Reading a Two-Helix Binder Against a HAD Family Hydrolase

The target is a HAD family hydrolase from Bacteroidota, and the sequence shown may be one domain of a longer protein. The HAD superfamily is large, and many of its members are phosphatases that use a catalytic aspartate.

Target sequence: MVISFDLDDLLIPGTKKFDTESQNLFQKITGVEKIRKGTIALFRELRERGHSIYIYTSSYRKQSSINFIFKSHGIPVDFAINRQIHNKELKERKNISSKLPSAFGIDLHIDDSDGVAIEGERFNFRIIIIKEDDCNWIKSILNKI

The site combines several kinds of surface. Target residues Phe26, Ile29, Thr30, Val32 and Phe68 form a largely nonpolar patch. Beside it lies a loop with Tyr60, Arg61 and Lys62, and further basic character comes from Arg83. Acidic residues Asp8, Asp9 and Glu33 lie elsewhere on the same face.

The binder is a minibinder of 87 residues, and two of its helices meet the target.

Starting design: GLRGAGDGDDDEAREELRAFLLFMAEFVFEQLEDLQEMMDELRRKMEENPDLDEEEREEREEEERRNRRRFRQLQQKLQFLMKLAAA

Folding the sequences together gives this model.
């Protein structure tokens, strides 16, 4: 499957907080962004099962910046969709939904936003909602694939 | 190790440390440049689209706050690294 993940407030702490993967001294000193604890294990398991891993964010973060975050943690992603790419691909349809995973060949999207879950029902794309305090989020994902 | 036993080696080690600190500072600076460009683009997009619905406008404003916070944090790290490299 092609499985996509939201970025901010799902995998990267922002206004929502959760435990993060440990960082080496270089990452700490240079301020490389932290990622949610369990992401490394999850992405490796998804790779082992033969899945593709995308990032799909509504932010204007550059693709290169997104790719670097995951590469620096040893878990490079296959493709990153930011708001610019979303807008360019969807054109006139860019505002019908905050995300439209089906337009990018995504089979399952993981997000923290209940609004995206409503969009999944409206536009018929499969989604799993993960909250910041969910200690079993990896298991919830792996049980559904 | 014993510092008194290798004065020439101490100067070389100090220069290697300085070079590494400057390398880290350059890395932080590149992150700041990318972030500034992203912040400028976001502002431009919001100005071009004054009729954003309330939900999307709030999301863009939150993105700006996150970017500004991260920019300040990276600035502090750069200043710290430059001070260490200058010492």
């Amino acid at each position: 499957m092609v499985i996509s993940f939201d970025l901010d407030d799902l995998l990267i702490p922002g206004t929502k907080k959760f435990d993060t993967e440990s960082q080496n001294l270089f990452q700490k000193i240079t301020g490389v962004e932290k990622i949610r604890k369990g992401t490394i294990a999850l992405f490796r398991e998804l790779r082992e099962r033969g899945h593709s891993i995308y990032i799909y964010t509504s932010s204007y973060r550059k693709q290169s910046s997104i790719n670097f975050i995951f590469k620096s943690h040893g878990i490079p992603v296959d493709f990153a969709i930011n708001r610019q790419i979303h807008n360019k691909e969807l054109k006139e349809r860019k505002n019908i939904s905050s995300k439209l995973p089906s337009a990018f060949g995504i089979d399952l999207h993981i997000d923290d936003s209940d609004g995206v879950a409503i969009e999944g029902e409206r536009f018929n794309f499969r989604i799993i909602i993960i909250k910041e305090d969910d200690c079993n989020w990896i298991k919830s994902i792996l049980n559904k694939i | 190790g014993l510092r008194g036993a290798g004065d020439g080696d101490d100067d070389e080690a100090r220069e290697e440390l300085r070079a590494f600190l400057l390398f880290m500072a350059e890395f932080v600076f590149e992150q700041l440049e990318d972030l500034q460009e992203m912040m400028d683009e976001l502002r431009r997009k919001m100005e071009e689209n004054p009729d954003l619905d309330e939900e999307e406008r709030e999301e863009r404003e939150e993105e700006e706050r996150r970017n500004r916070r991260r920019f300040r944090q990276l600035q502090q790290k750069l200043q710290f690294l430059m001070k260490l490299a200058a010492a």

In the starting model, binder residues Phe23, Met24, Phe27 and Val28 on helix 1 cover the nonpolar patch. Farther along that helix, Asp34 and Glu37 pair with target Lys62, while Met38, Leu42 and Lys45 lie against target Tyr60. Helix 2 contributes mostly polar contacts, among them Arg70 with target Glu33 and Lys77 with the backbone of target Lys28, and it ends with Leu81 against target Ile29.

All structures here are models, and the effect of each replacement on binding was likewise computed, not measured. Each design is compared with the template, meaning the best design up to that point.

1. The first design carries K77V, near the end of binder helix 2. It ranks far worse than the template, which stays unchanged. Lys77 reaches the backbone of target Lys28 with a hydrogen bond and lies against target Gly31. With Val77 the model gives no trustworthy placement, so the new contacts cannot be read. A likely reason is that valine's short, nonpolar side chain cannot replace the lysine's hydrogen bond.

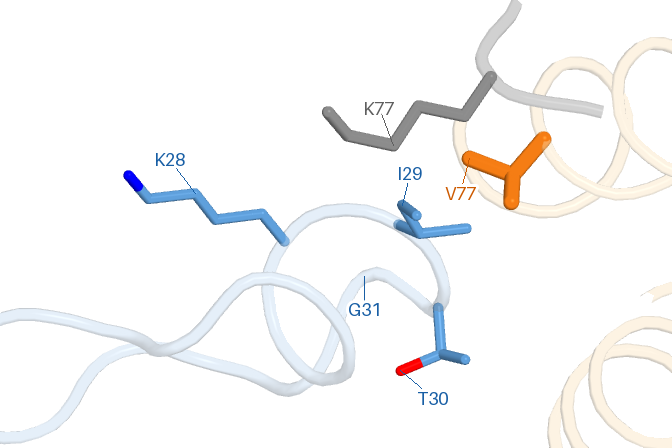
K77V on the binder beside target residues Lys28, Ile29, Thr30 and Gly31, with the old side chain gray, the new one orange and the target blue. Here and below, any dashes link polar atoms that lie close in one sampled model; the discussion ignores those that don't recur across predictions.

2. F20Y changes an aromatic residue near the start of the helix 1 interface. This design ranks about the same as the template, and the replacement is not carried forward. Phe20 only grazes target Phe26, whereas Tyr20 rests against it more fully. Elsewhere, binder Glu33 gains a salt bridge with target Lys62 as Glu37 loses its own. The extra aromatic contact probably counts for little at the rim of the interface.

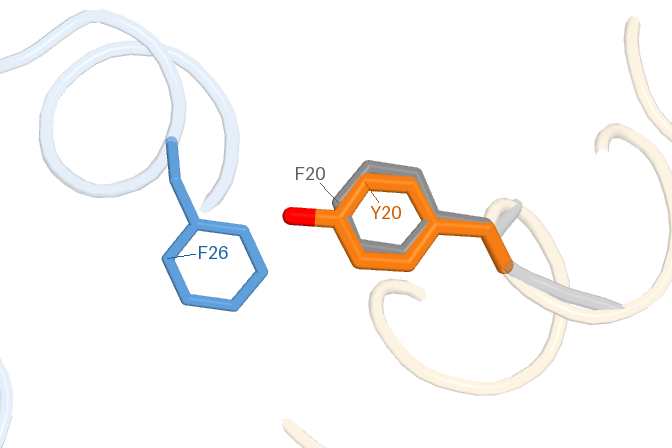
F20Y on the binder beside target residue Phe26, with the old binder laid onto the new pose.

3. In the third design the replacement is V28H, in the middle of the helix 1 contact surface. It is predicted to bind far more weakly, and the template stands. Val28 sits against target Thr30. His28 comes without a dependable pose, so its contacts are unknown. Histidine is larger and more polar than valine, and either property may suit this close-packed position poorly.

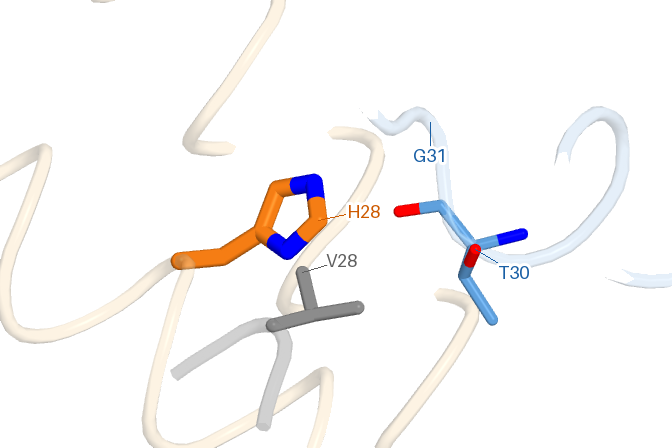
V28H on the binder beside target residues Thr30 and Gly31.

4. F20E returns to binder position 20, this time with an acidic side chain. Its rank is about level with the template's, which is kept. The light touch of Phe20 on target Phe26 disappears, and Glu20 makes no steady contact with the target. Since neither tyrosine nor glutamate shifts the ranking, this position appears to carry little of the predicted binding.

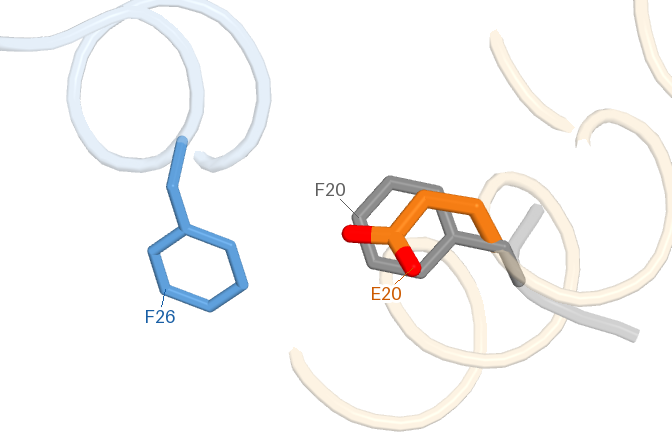
F20E on the binder beside target residue Phe26.

5. K45E reverses a charge toward the end of binder helix 1. The design ranks better than the template and replaces it, so Glu45 is carried forward. Lys45 lies against target Tyr60. Glu45 keeps that contact and adds a salt bridge with target Arg83. The likely benefit is one of charge, because an acidic side chain suits a basic neighbor where a lysine would be repelled.

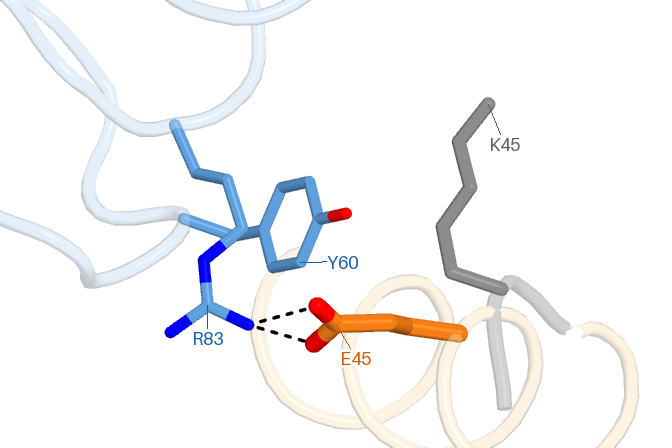
K45E on the binder beside target residues Tyr60 and Arg83.

6. With E37Q, an acidic residue of binder helix 1 becomes its neutral counterpart. The result is a rank about equal to the template's, and Glu37 is retained. Glu37 forms a salt bridge with target Lys62, while Gln37 makes only slight contact with it. Binder Asp34 also trades its salt bridge with Lys62 for a hydrogen bond to that residue's backbone, which may help to offset the lost charge pairing.

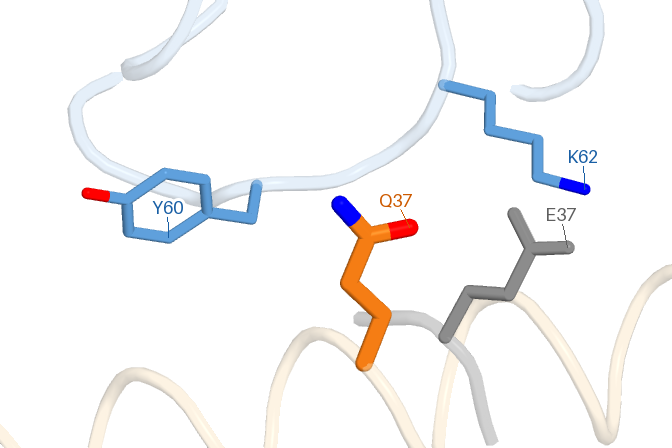
E37Q on the binder beside target residues Tyr60 and Lys62.

7. R66E reverses a charge on binder helix 2. This design ranks worse, and the template keeps Arg66. In the template Arg66 lies against target Gly14, and in the starting model it met target Asp8. Glu66 has only faint contact with target Gly14 and Lys17. The probable problem is electrostatic, since a negative side chain now faces a region that includes target Asp8 and Asp9.

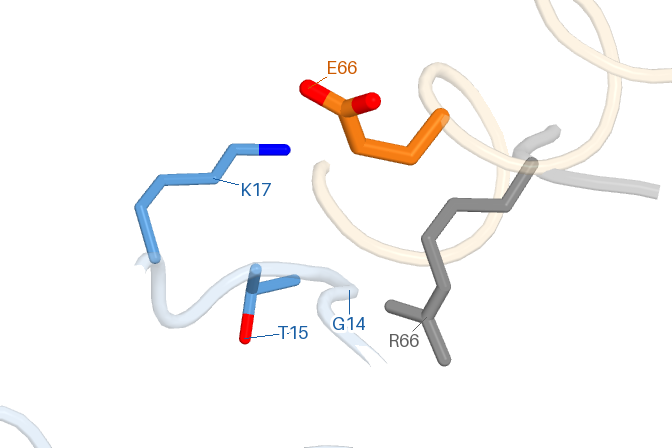
R66E on the binder beside target residues Gly14, Thr15 and Lys17.

8. Four replacements arrive together in M24H/Q31T/E45M/K77Q, the first three on binder helix 1 and the last on helix 2. The design is predicted to bind far more weakly, and none of them is kept. His24 still meets target Phe26, Ile29 and Thr30. Thr31 loses the hydrogen bond that Gln31 made to the backbone of target Thr30, Met45 loses the salt bridge with target Arg83, and Gln77 bonds to the backbone of target Ile29 instead of Lys28. The whole pose also shifts. Lost polar pairing may contribute, but the group does not show which replacement does the harm.

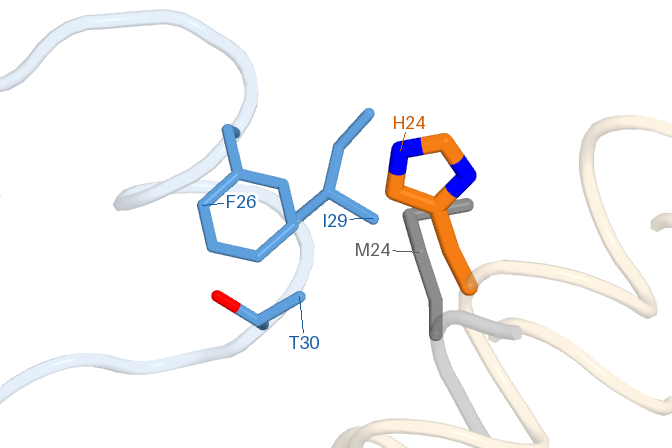
M24H on the binder beside target residues Phe26, Ile29 and Thr30.

9. N67Y places an aromatic residue on binder helix 2. It ranks better than the template, and Tyr67 joins Glu45 in the new one. The contacts do not fully explain this. Asn67 has no steady partner, and Tyr67 merely brushes target Ser59. Meanwhile the modelled salt bridges from binder Asp34 and Glu37 to target Lys62, and from Glu45 to target Arg83, are absent. Tyrosine's larger surface may help at the edge of the loop, but that is a tentative reading.

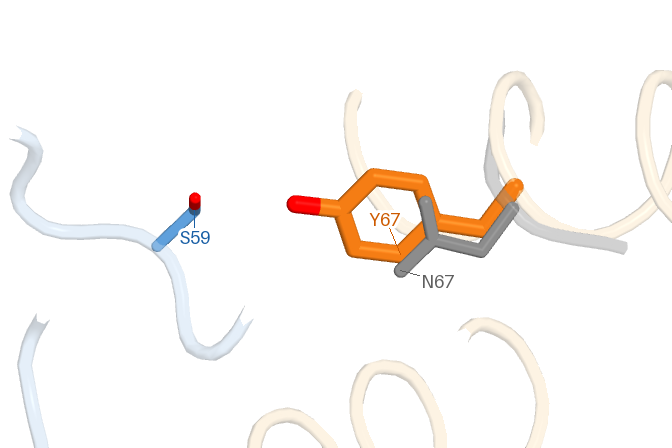
N67Y on the binder beside target residue Ser59.

10. E41L swaps an acidic side chain of binder helix 1 for a nonpolar one. The design ranks about the same as the template, which is left as it was. Glu41 and Leu41 both lie against target Tyr60, so the main contact survives. The salt bridges to target Lys62 and Arg83 reappear in this model, yet the ranking does not move. Contact with the tyrosine ring seems to matter more here than the charge of the side chain.

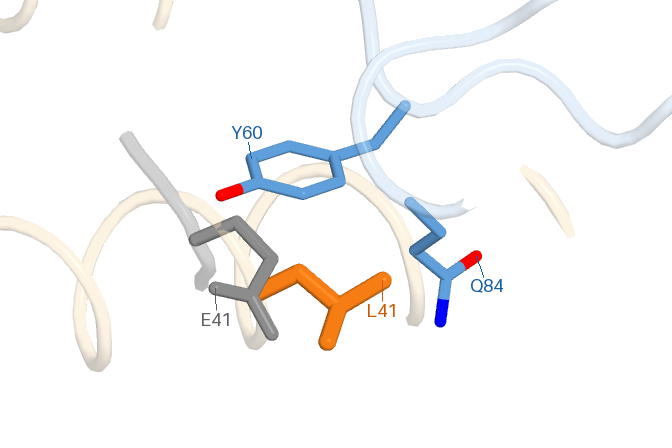
E41L on the binder beside target residues Tyr60 and Gln84.

11. M24W/F27Y/E37Q/E41D alters four positions along binder helix 1. It ranks far worse, and the template is unchanged. Met24 and Phe27 are central to the nonpolar contact, touching target Phe26 and Thr30 between them along with Ile29, Val32 and Phe68. Glu37 and Glu41 lie near target Lys62 and Tyr60. No reliable pose is available for the new side chains. E37Q alone was neutral in an earlier template, which points toward the other three, perhaps the bulk of Trp24 or the added polarity of Tyr27, but the design does not separate them.

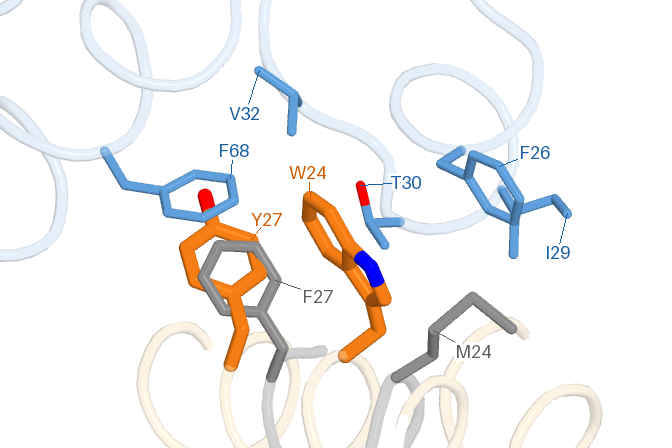
M24W and F27Y on the binder beside target residues Phe26, Ile29, Thr30, Val32 and Phe68.

12. L81Y lies at the far end of the helix 2 interface. It is predicted to bind far more weakly than the template, so Leu81 stays. Leu81 sits against target Ile29. Tyr81 does the same and adds a hydrogen bond to that residue's backbone, so the local contacts look richer. Elsewhere, however, binder Phe23 loses target Phe26 and Phe27 loses target Val32. The larger tyrosine may be accommodated only at the expense of this nonpolar packing.

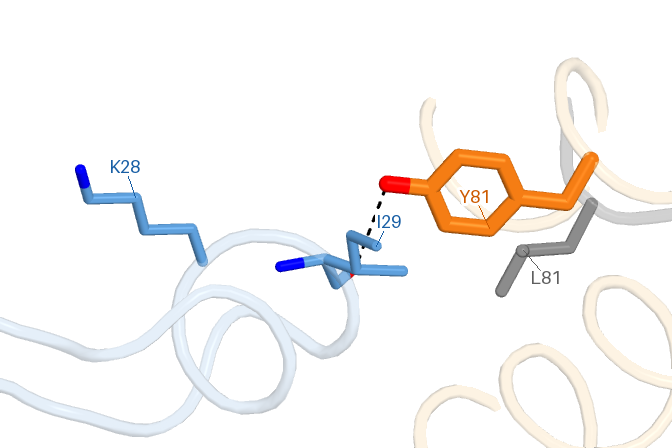
L81Y on the binder beside target residues Lys28 and Ile29.

13. D34N removes a negative charge from binder helix 1. Its rank is about the same as the template's, and Asp34 remains for now. Both side chains lie against target Arg61 and Lys62, and both form hydrogen bonds to the backbone of Lys62 and to Ser65. With every listed contact preserved, the charge itself appears to add little at this position.

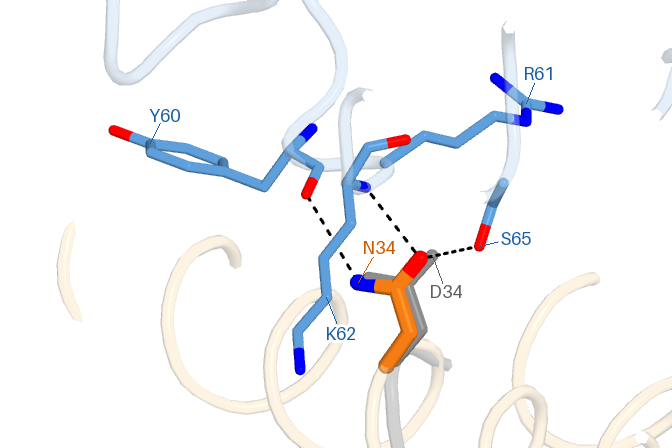
D34N on the binder beside target residues Tyr60, Arg61, Lys62 and Ser65.

14. Q31R/E41T/Y67F/K77F spreads four replacements over both binder helices. The design ranks far worse, and the template is retained. Arg31 loses the hydrogen bond from Gln31 to the backbone of target Thr30. Thr41 still meets target Tyr60 and also reaches Gln84, while Phe67 gains contact with target Tyr60 and Arg61. Phe77 gives up the hydrogen bond to the backbone of target Lys28 and touches Lys28 and Ile29 only lightly. Loss of polar partners is a plausible cause, though the four effects cannot be divided.

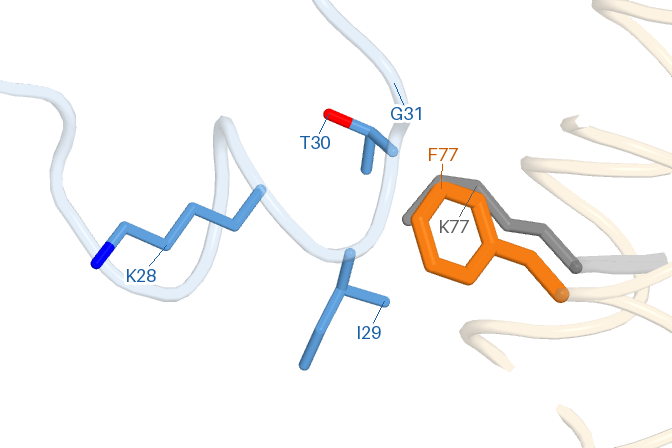
K77F on the binder beside target residues Lys28, Ile29, Thr30 and Gly31.

15. V28F tests a large nonpolar side chain at binder position 28. It ranks far worse than the template, and Val28 is kept. Val28 lies against target Thr30, while Phe28 has no pose that can be trusted. Both histidine and phenylalanine are bulkier than valine, and both rank far worse, so limited room is a reasonable inference.

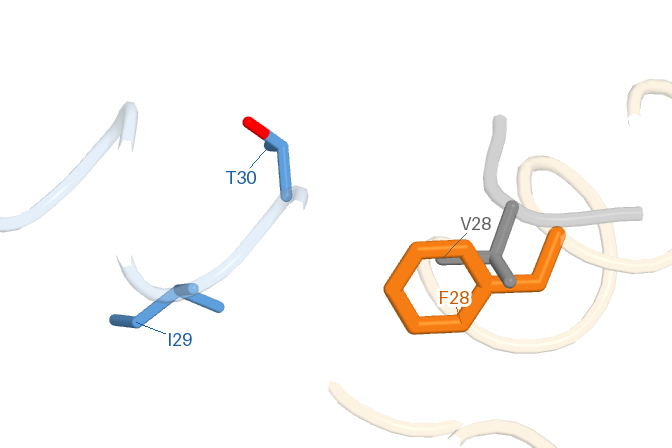
V28F on the binder beside target residues Ile29 and Thr30.

16. E63N replaces an acidic residue of binder helix 2 with a neutral one. The ranking is about the same, and the template does not change. Neither Glu63 nor Asn63 has a steady contact with the target in these models. The flat result is consistent with a side chain that contributes little from this position.

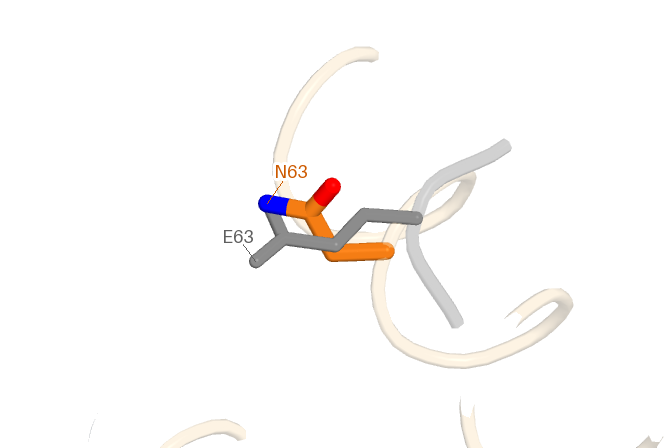
E63N on the binder, where no target residue is close enough to be drawn.

17. D34N/M38S/L42N/E56Q makes three replacements on binder helix 1 and one on helix 2, each introducing a neutral polar side chain. The design ranks better than the template, and all four are carried forward with Glu45 and Tyr67. Asn34 keeps target Lys62 but loses Arg61 and its hydrogen bonds. Ser38 gains a hydrogen bond to the backbone of target Tyr60, Asn42 now meets Tyr60, and Gln56 bonds to the backbone of target Asn95. D34N alone was neutral in this same template, so the gain probably depends on the other three or on the combination. Neutral polar groups may suit the exposed backbone of these loops.

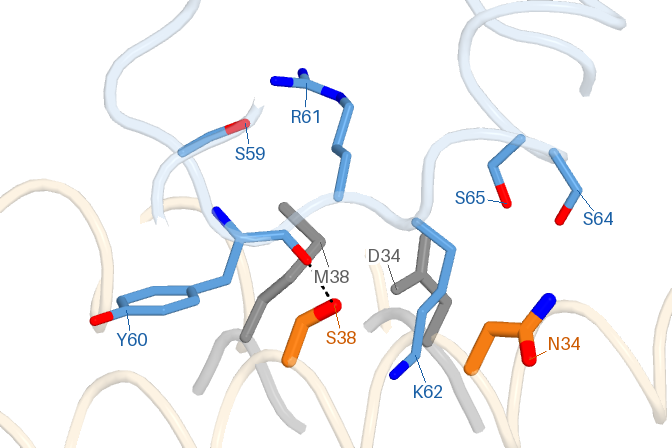
D34N and M38S on the binder beside target residues Ser59, Tyr60, Arg61, Lys62, Ser64 and Ser65.

This last design is the best overall and is predicted to bind far more tightly than the starting design. It differs from the start by D34N, M38S, L42N, K45E, E56Q and N67Y.

Best design: GLRGAGDGDDDEAREELRAFLLFMAEFVFEQLENLQESMDENRREMEENPDLDEEQREEREEEERRYRRRFRQLQQKLQFLMKLAAA

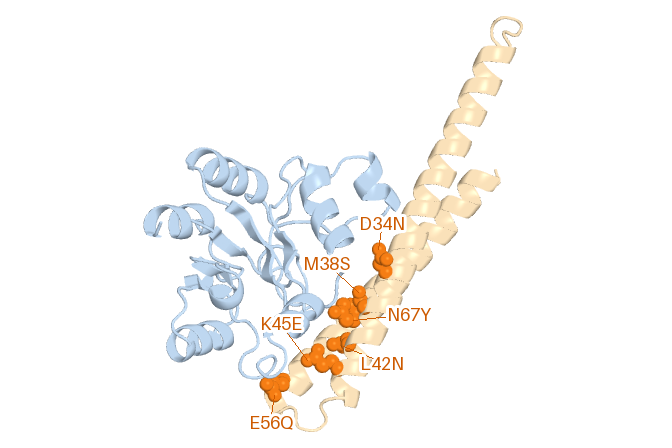
The whole final complex, with the target pale blue, the binder pale orange and the side chains that differ from the start shown as orange spheres.

What this target wants from a binder, as far as the predictions go, is a compact nonpolar center with well-matched polar contacts around it. The center is formed by binder Phe23, Met24, Phe27, Val28 and Leu81 against target Phe26, Ile29, Thr30, Val32 and Phe68. The predictions favor a small aliphatic side chain at position 28, where both larger rings rank far worse, and leucine instead of tyrosine at position 81. Changes at Met24 and Phe27 appear only in groups that rank far worse, so caution there is sensible but not proven.

Around the center, charge should complement the target. An acidic residue at position 45 suits target Arg83, and a basic one at position 66 suits Asp8 and Asp9. Lysine at position 77 is favored for its hydrogen bond to the backbone of target Lys28. Valine there ranks far worse on its own, while glutamine and phenylalanine were seen only in unsuccessful groups. Gln31 likewise has been replaced only in such groups.

Near target Tyr60, tyrosine at position 67 is favored, and in the final model it bonds to that residue's backbone. Neutral polar side chains at positions 38, 42 and 56 are favored together, with their separate shares unknown. Positions 20, 34, 37, 41 and 63 tolerate at least one single replacement without a change in rank, which leaves them freer for other needs.

The main things to avoid are bulk at position 28, a reversed charge at position 66, and the loss of the polar reach at position 77. A new local contact is not enough by itself, as L81Y shows, and individual salt bridges come and go between models without reliably tracking the ranking.